# A minibinder interface on a bacterial DNA repair methyltransferase

The starting design was a 75-residue minibinder modelled against a bacterial methylated-DNA--[protein]-cysteine S-methyltransferase. Its helices gathered around a target helix, while its C-terminal tail lay across the neighbouring surface.

Target sequence, possibly one domain of the protein: MTSFTEKVIDIIQNIPEGKVMTYGQIARLAGNHRAARQVARILHSMSKKYGLPWHRVINAKGQIAIADEGAYQEQVMNLQMEGVEVGVNGSVDLDKYQAGS

Starting binder sequence: QPTSKEAREEFKARLRKLAKVPERDQLRALRDAIREAKTPEAREWLRQLRLLFKAGNPGIIERLKNRKQGYYPYQ

The two are predicted to dock like this:
Amino acid sequence: MTSFTEKVIDIIQNIPEGKVMTYGQIARLAGNHRAARQVARILHSMSKKYGLPWHRVINAKGQIAIADEGAYQEQVMNLQMEGVEVGVNGSVDLDKYQAGS
Amino acid sequence: QPTSKEAREEFKARLRKLAKVPERDQLRALRDAIREAKTPEAREWLRQLRLLFKAGNPGIIERLKNRKQGYYPYQ
């Protein structure tokens, strides 16, 4: 028996290096396509505990959704270290980098 | 266009070296790494890393070396 939260954690832990997923995509894969905001809450509460690669999660527009400048830049650097192109405005080409294609 | 594999490999190698330096010496070591960087992309990433380090992000070098996250902010 696997909760929505457990499914979200598993999906995020398995995003391949050099790929991204969107909050809505993760929610859908975890069984509730309406729960994108819950995915963000799970990242907030569980990322440290489970070592989640939250840098691989972005919004449906292909943009880094974090307002905190330090965390924003850390996400940019982690993605670039994995070979992901990140535009000056935090944009990632989902056609190229979204996992599950 | 994807980032250079050579630059990514250089940046990762320099992160590993920096992570072995005691934290109190890491800013100086980072300035040296910027000066010595061989690829322009790695040098720019090291400059960005220095800015984050100076802005009060302790542990950022270790987090990036391990490809681990910092705190995930939720507003």

All structures and binding outcomes came from computational prediction of the interface, not from measurement.

Binder Phe11 and Leu15 in helix 1, Gln48 in helix 3 and Leu64 in helix 4 covered a hydrophobic patch formed by target Met77 and Met81. Around it, binder Trp45 hydrogen-bonded to target Gln80, and binder Arg63 and Arg67 formed salt bridges with target Glu74 and Glu17, respectively. In the tail, Tyr72 sat among target Leu43, His44, Trp54 and Ile66. Each round introduced mutations into the best binder so far, called the parent.

## The methionine patch and the aromatic tail

Round 1 introduced Trp45→Ala/Ile60→Ala/Leu64→Phe/Tyr74→Phe, which was predicted to destabilize the complex severely. In the parent, Trp45 engaged target Gln80, Ile60 in helix 4 grazed target Glu74, Leu64 covered both methionines, and Tyr74 in the tail lay against target Ala40, Arg41 and His44. The variant could not be placed reliably. Shrinking some hydrophobic side chains while enlarging another may have spoiled the fit, but no single mutation could be blamed.

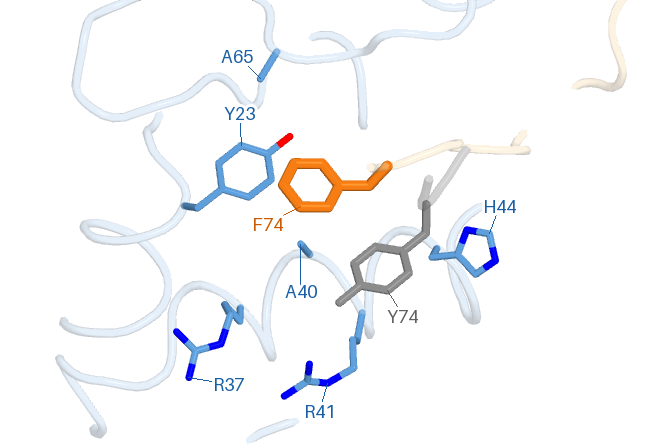
Tyr74→Phe, with the old side chain in gray, the new one in orange, and target residues including Ala40, Arg41 and His44 in blue. The close-ups each come from a single predicted structure, whose polar contacts are dashed; only those that persist from model to model count as bonds in the text.

With Arg63→Trp/Tyr71→Lys in round 2, predicted affinity fell sharply. Arg63 in helix 4 had paired with target Glu74, and Tyr71 in the tail had rested on target His44 and hydrogen-bonded to it. No dependable binding geometry emerged. Tryptophan cannot form a salt bridge and lysine offers no aromatic face, so either loss could have mattered.

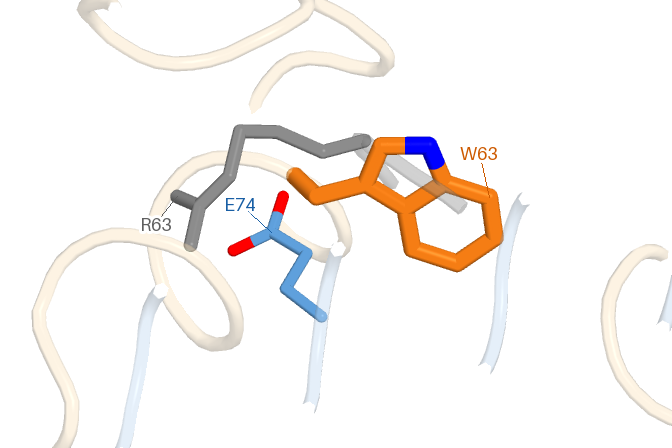
Arg63→Trp beside target Glu74, with the variant superimposed on the parent's pose.

The round 3 mutation, Phe11→Met, was predicted to improve binding. The phenylalanine in helix 1 had touched target Met77 and Met81, whereas methionine reached only Met81. Binder Trp45 now met both methionines and exchanged its hydrogen bond to target Gln80 for one to the Met77 backbone. Hydrogen bonds from binder Thr3 to the target Gln80 backbone and from binder Tyr71 to target His44 also disappeared. The more flexible side chain may have let its neighbours settle better over the patch, and Met11 was carried forward.

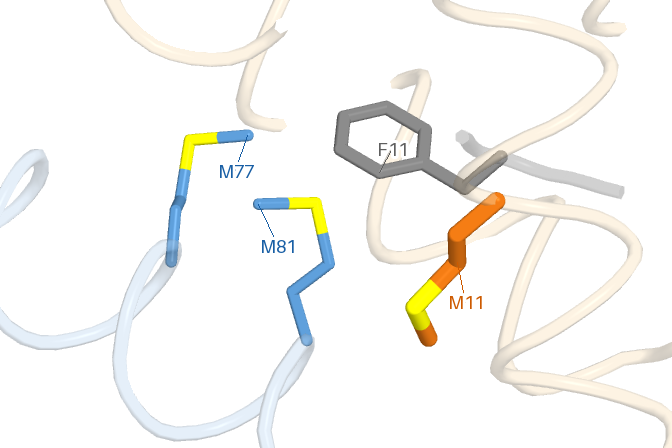
Phe11→Met with target Met77 and Met81.

In round 4, Trp45→Leu/Lys68→Arg was computed to be favorable. Leu45 stayed against target Met77 and Gln80 but gave up the tryptophan's hydrogen bond and its contact with Met81. In the tail, where Lys68 had lacked a stable partner, Arg68 hydrogen-bonded to the backbone of target Gly51, a role well suited to a guanidinium group. Binder Pro2, Arg67 and Gln69 also gained interactions with target Glu85, Glu17 and Ala71, respectively. Both mutations were kept, although their contributions could not be separated.

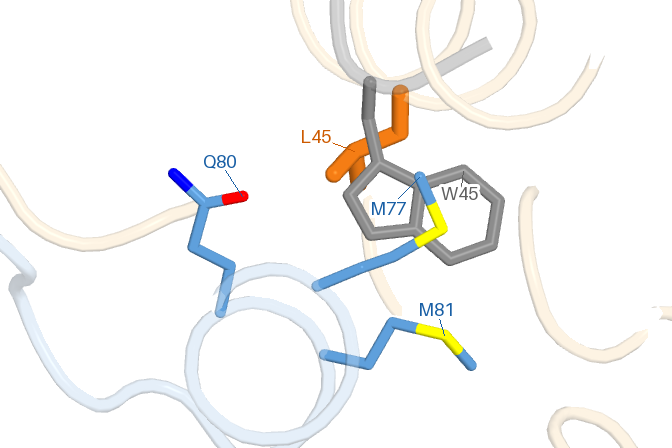
Trp45→Leu with target Met77, Gln80 and Met81.

## The loops and the interface rim

Round 5 tested Asn57→Trp/Tyr74→His, a pair expected to hurt binding greatly. Asn57, in the loop before helix 4, had made no lasting contact, whereas tryptophan lay on target Gly70, Ala71 and Glu74. Histidine at binder position 74 kept the contact with target His44 but not Arg41. Binder Gln69 also lost its hold on target Ala71, Glu74 and Gln75, suggesting that the new packing came at the tail's expense.

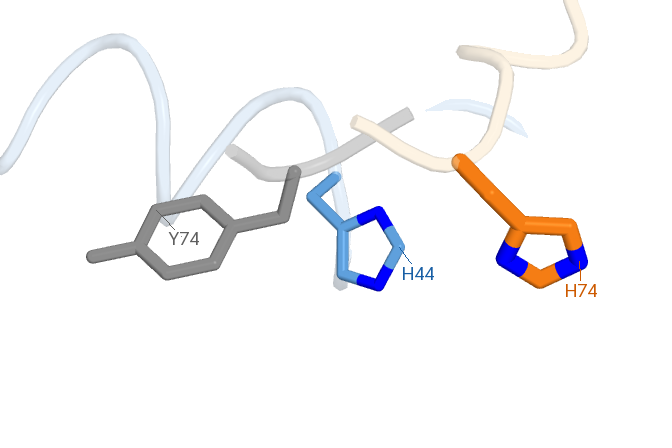
Tyr74→His beside target His44, with the parent superimposed on the new pose.

Lys12→Pro/Leu15→His/Leu49→Tyr/Gln69→Arg, in round 6, was predicted to impair binding severely. Binder Lys12 had only brushed target Glu17, but Leu15 and Leu49 had covered target Met81 and Met77, respectively. Binder Gln69 had lain among target Trp54, His55, Glu74 and Gln75 while bonding to the Ala71 backbone. The variant's placement was uncertain. A proline within helix 1 and more polar groups on the methionine patch were plausible causes, though neither was isolated.

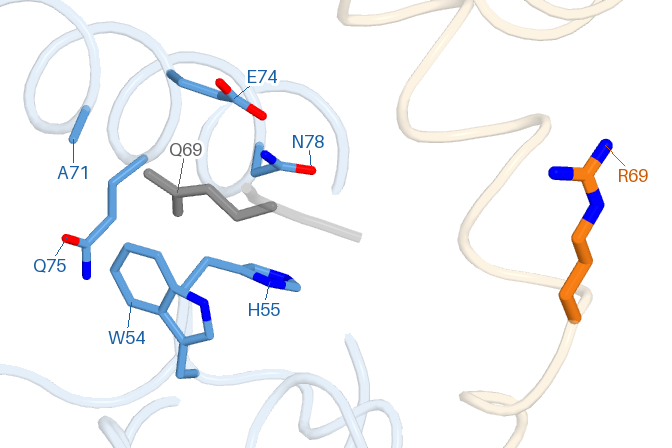
Gln69→Arg near target Trp54, His55, Ala71 and Glu74, with the variant superimposed on the parent's pose.

Round 7 examined Asn57→Trp alone, and predicted affinity fell. The previously uninvolved loop position again reached target Gly70, Ala71 and Glu74, so the contacts did not explain the decline. The penalty was smaller than in round 5, implying that Tyr74→His had added to the damage in that background.

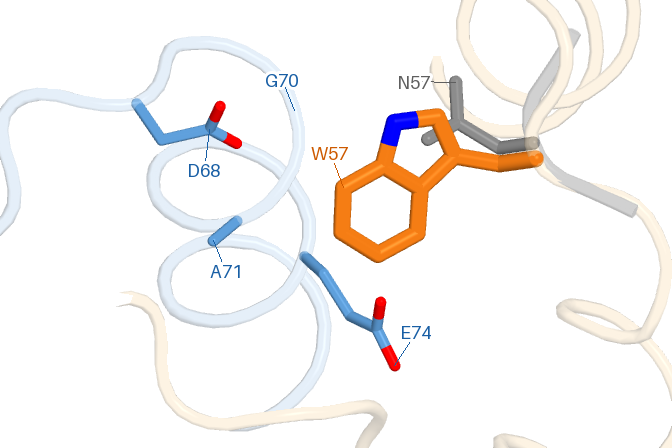
Asn57→Trp with target Asp68, Gly70, Ala71 and Glu74.

In round 8, Glu62→Gln left predicted affinity essentially unchanged. Neither side chain at this helix 4 position engaged the target consistently, which probably explained why removing the charge mattered little. The parent was retained.

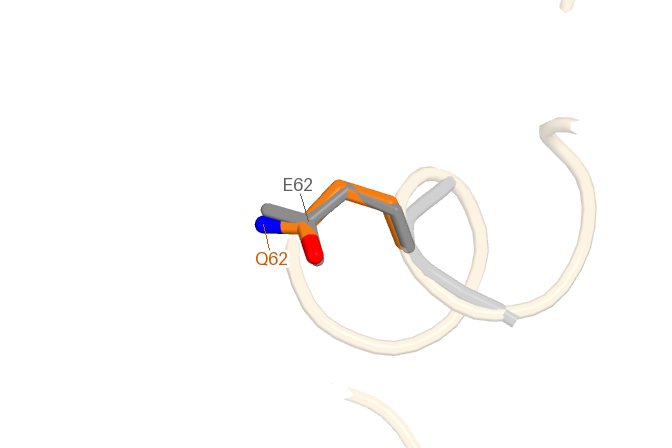
Glu62→Gln, with no target residue near enough to be drawn.

Round 9 combined Pro2→Ala/Gln48→Arg/Ile60→Val/Gln69→His and was computed to be unfavorable. Near the N terminus, Ala2 only skimmed target Glu85, on which proline had rested. Arg48 traded packing on target Met77 for a hydrogen bond to Gln80, while Val60 preserved the contact with target Glu74. His69 shifted away from target Ala71, Glu74 and Gln75 toward target Leu52 and Pro53, and bonded to His55. Binder Leu49 left target Met77, and the tail lost hydrogen bonds to target Glu74 and His44. The new polar interactions apparently did not repay these losses.

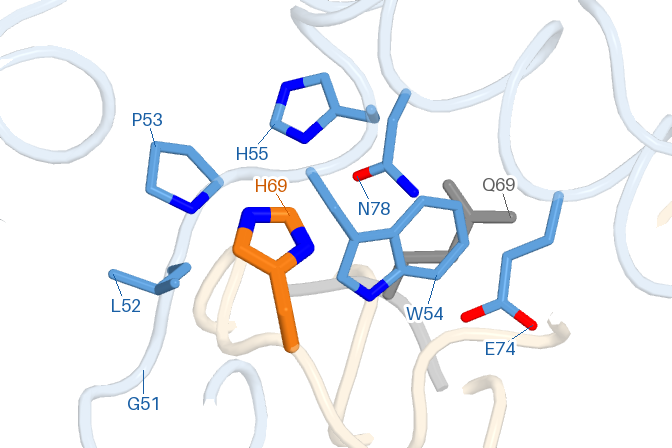
Gln69→His near target Leu52, Pro53, Trp54, His55 and Glu74.

## The helices facing target Met77 and Met81

Leu45→Asp, in round 10, was predicted to destabilize the complex. Leucine had sat against target Met77 and Gln80, but aspartate hardly reached either, and binder Leu49 also lost Met77. A short, charged side chain was probably a poor match for a surface that both tryptophan and leucine had covered with nonpolar atoms.

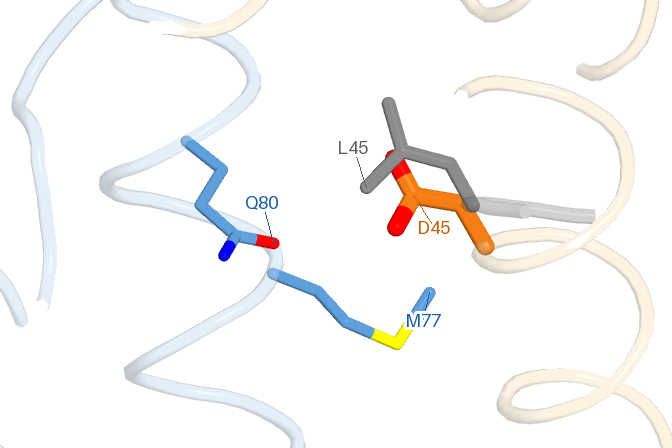
Leu45→Asp with target Met77 and Gln80.

After Arg8→Lys in round 11, predicted affinity dropped steeply. The arginine in helix 1 had stretched along target Met81, Glu82 and Gly83, whereas lysine touched only Met81. Farther away, binder Arg67 stopped packing against target Glu17, and binder Gln69 lost its bond to the target Ala71 backbone. Because the charge was conserved, the result pointed to arginine's reach and broad, flat guanidinium group.

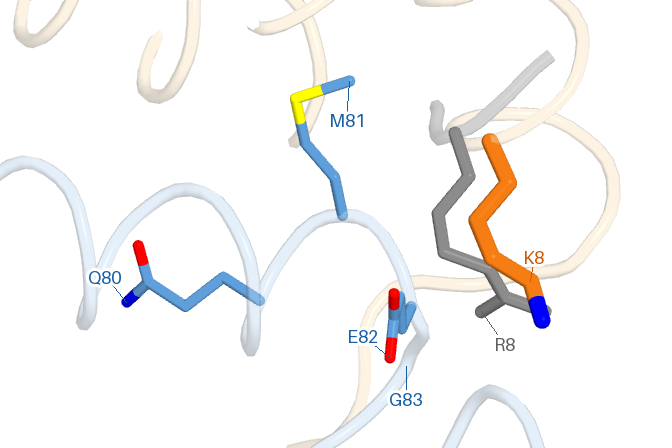
Arg8→Lys with target Gln80, Met81, Glu82 and Gly83.

Round 12 introduced Leu64→Tyr, which was computed to be strongly unfavorable. Leucine had bridged target Met77 and Met81; tyrosine retained only Met81, and the binder shifted. Binder Ile60 slid from target Glu74 to Met77 and Asn78, and binder Lys12 paired with target Glu17. However, binder Leu45 left target Gln80, and the salt bridge from binder Arg63 to target Glu74 broke. An aromatic ring seemed too bulky here, consistent with the presence of phenylalanine at this position in round 1.

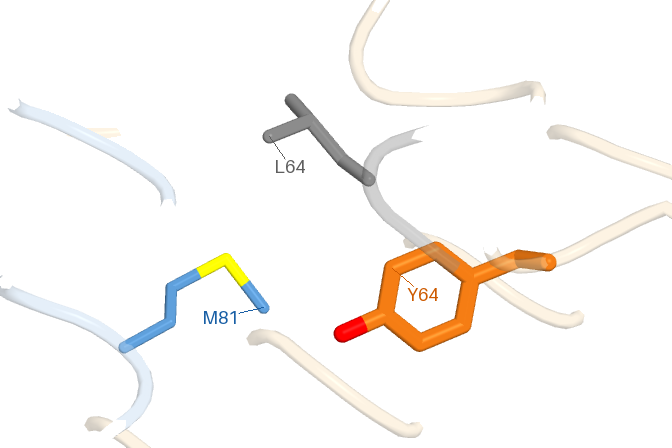
Leu64→Tyr beside target Met81, with the parent superimposed on the new pose.

## The surfaces around target Trp54 and Glu74

Round 13 combined Ile61→Val/Arg67→Pro/Tyr71→Gly/Tyr74→His and was predicted to stabilize the complex. Position 61 in helix 4 had no steady partner before or after. Pro67 gave up the salt bridge to target Glu17, which binder Lys12 took over, and lay against target His55 and Asn78. Gly71 replaced the tyrosine's interactions with target His44 by a backbone hydrogen bond to Trp54, while His74 lost target Arg41 and only grazed His44. Binder Arg68 gained a bond to target Gln13, although binder Gln69 released target Trp54, His55 and Ala71.

Proline's rigidity and glycine's freedom may together have given the tail a better path. All four mutations were carried forward, but this did not show that His74, suspect since round 7, was itself useful.

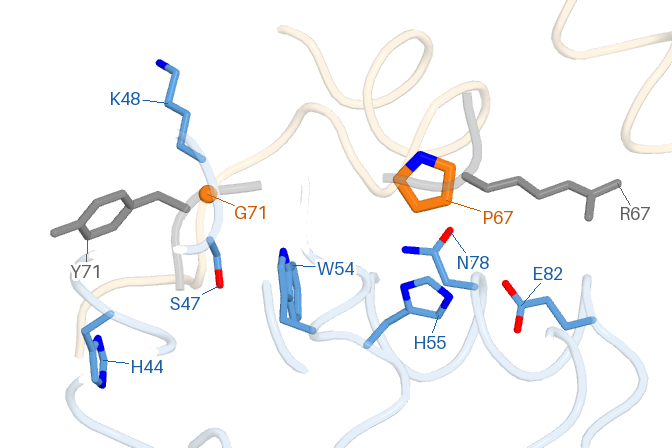
Arg67→Pro/Tyr71→Gly near target His44, Trp54, His55 and Asn78.

In round 14, Leu49→Gln/Leu52→Ile was expected to hurt binding severely. Both positions lay in helix 3, where the parent's Leu49 now made only marginal contact with target Met77 and its Leu52 rested on target Gly70 and Gln73. No trustworthy arrangement was found for the variant. Polarity beside the methionine patch, or a β-branched side chain in the helix, may have disturbed either the interface or the binder's own fold.

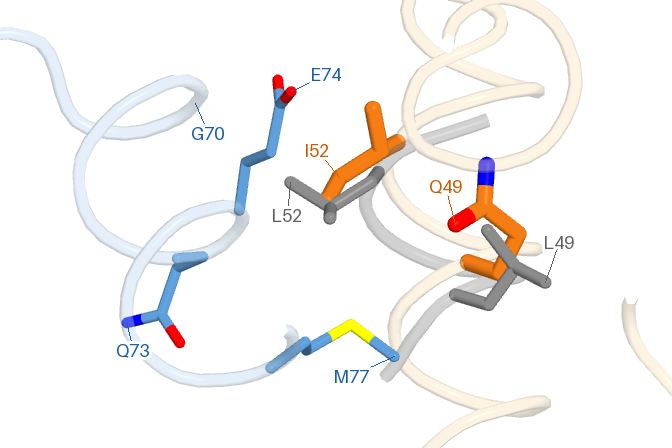
Leu49→Gln/Leu52→Ile near target Gly70, Gln73, Glu74 and Met77, with the variant superimposed on the parent's pose.

Pro2→Val/Arg8→Phe/Arg63→Ile/Arg68→Lys, in round 15, was predicted to impair binding greatly. In the parent, Pro2 touched target Glu85, Arg8 spanned target Met81 to Gly83, and Arg63 paired with target Glu74. Binder Arg68 hydrogen-bonded to target Gln13 and Gly51, despite the nearby positive charge of target Arg56. The variant had no well-defined position on the target. Losing these arginines was a likely cause, in keeping with rounds 2 and 11, though their individual shares remained unknown.

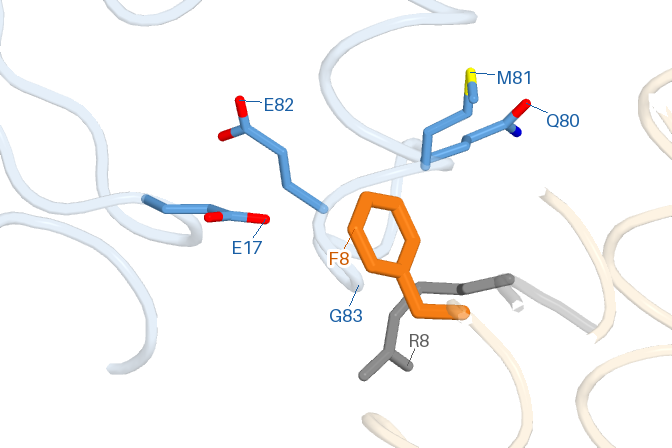
Arg8→Phe with target Glu17, Gln80, Met81, Glu82 and Gly83.

With Tyr72→Trp in round 16, predicted affinity rose. Tyrosine had hydrogen-bonded to target Tyr23 and nestled among Leu43, His44 and Trp54. Tryptophan lost that bond but kept the packing and extended it to target Ile66, which binder Pro73 no longer touched. Binder Arg68 also lost its bond to the side chain of target Gln13. The larger indole ring probably filled this mostly nonpolar site well enough to outweigh the losses, and it was kept.

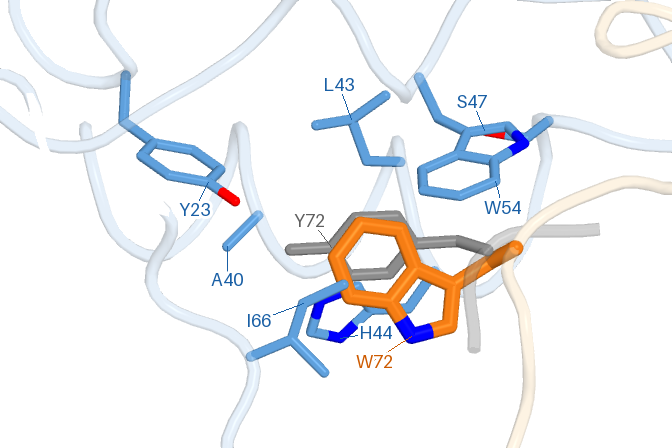
Tyr72→Trp among target Tyr23, Leu43, His44, Trp54 and Ile66.

## The interface as a whole

The round 16 variant was the best design overall, with predicted binding far better than at the start. It carried Phe11→Met/Trp45→Leu/Ile61→Val/Arg67→Pro/Lys68→Arg/Tyr71→Gly/Tyr72→Trp/Tyr74→His.

Final binder sequence: QPTSKEAREEMKARLRKLAKVPERDQLRALRDAIREAKTPEARELLRQLRLLFKAGNPGIVERLKNPRQGGWPHQ

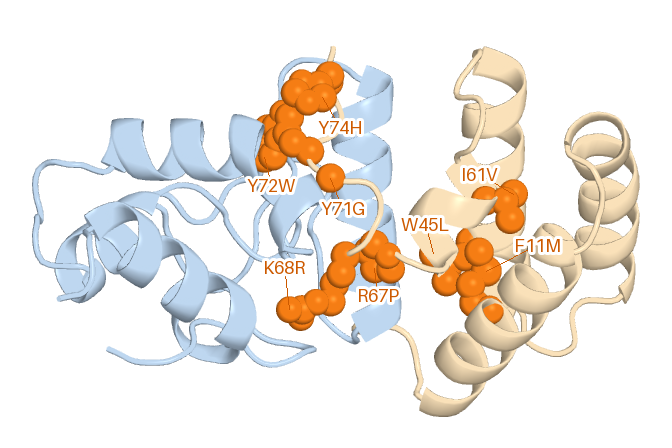
The final complex, with the target in pale blue, the binder in pale orange, and side chains differing from the start as orange spheres.

The predictions favored aliphatic cover for target Met77 and Met81, supplied by binder Met11, Leu15, Leu45 and Leu64. At the edge of this patch they preferred arginine to lysine at binder position 8, and the best design paired its Lys12 and Arg63 with target Glu17 and Glu74. In the tail, they favored a large aromatic residue at position 72, against target Leu43, His44, Trp54 and Ile66. Binder Pro67 and Gly71, bonding through their backbones to target Trp54, and Arg68, bonding to the target backbone, were supported only as parts of combined changes, as was Leu45 over tryptophan.

The predictions disfavored aspartate at binder position 45, tyrosine at 64 and tryptophan at 57, even though the last added contacts. Less directly, they argued against replacing Arg63, making Leu15 or Leu49 more polar, or placing proline in helix 1.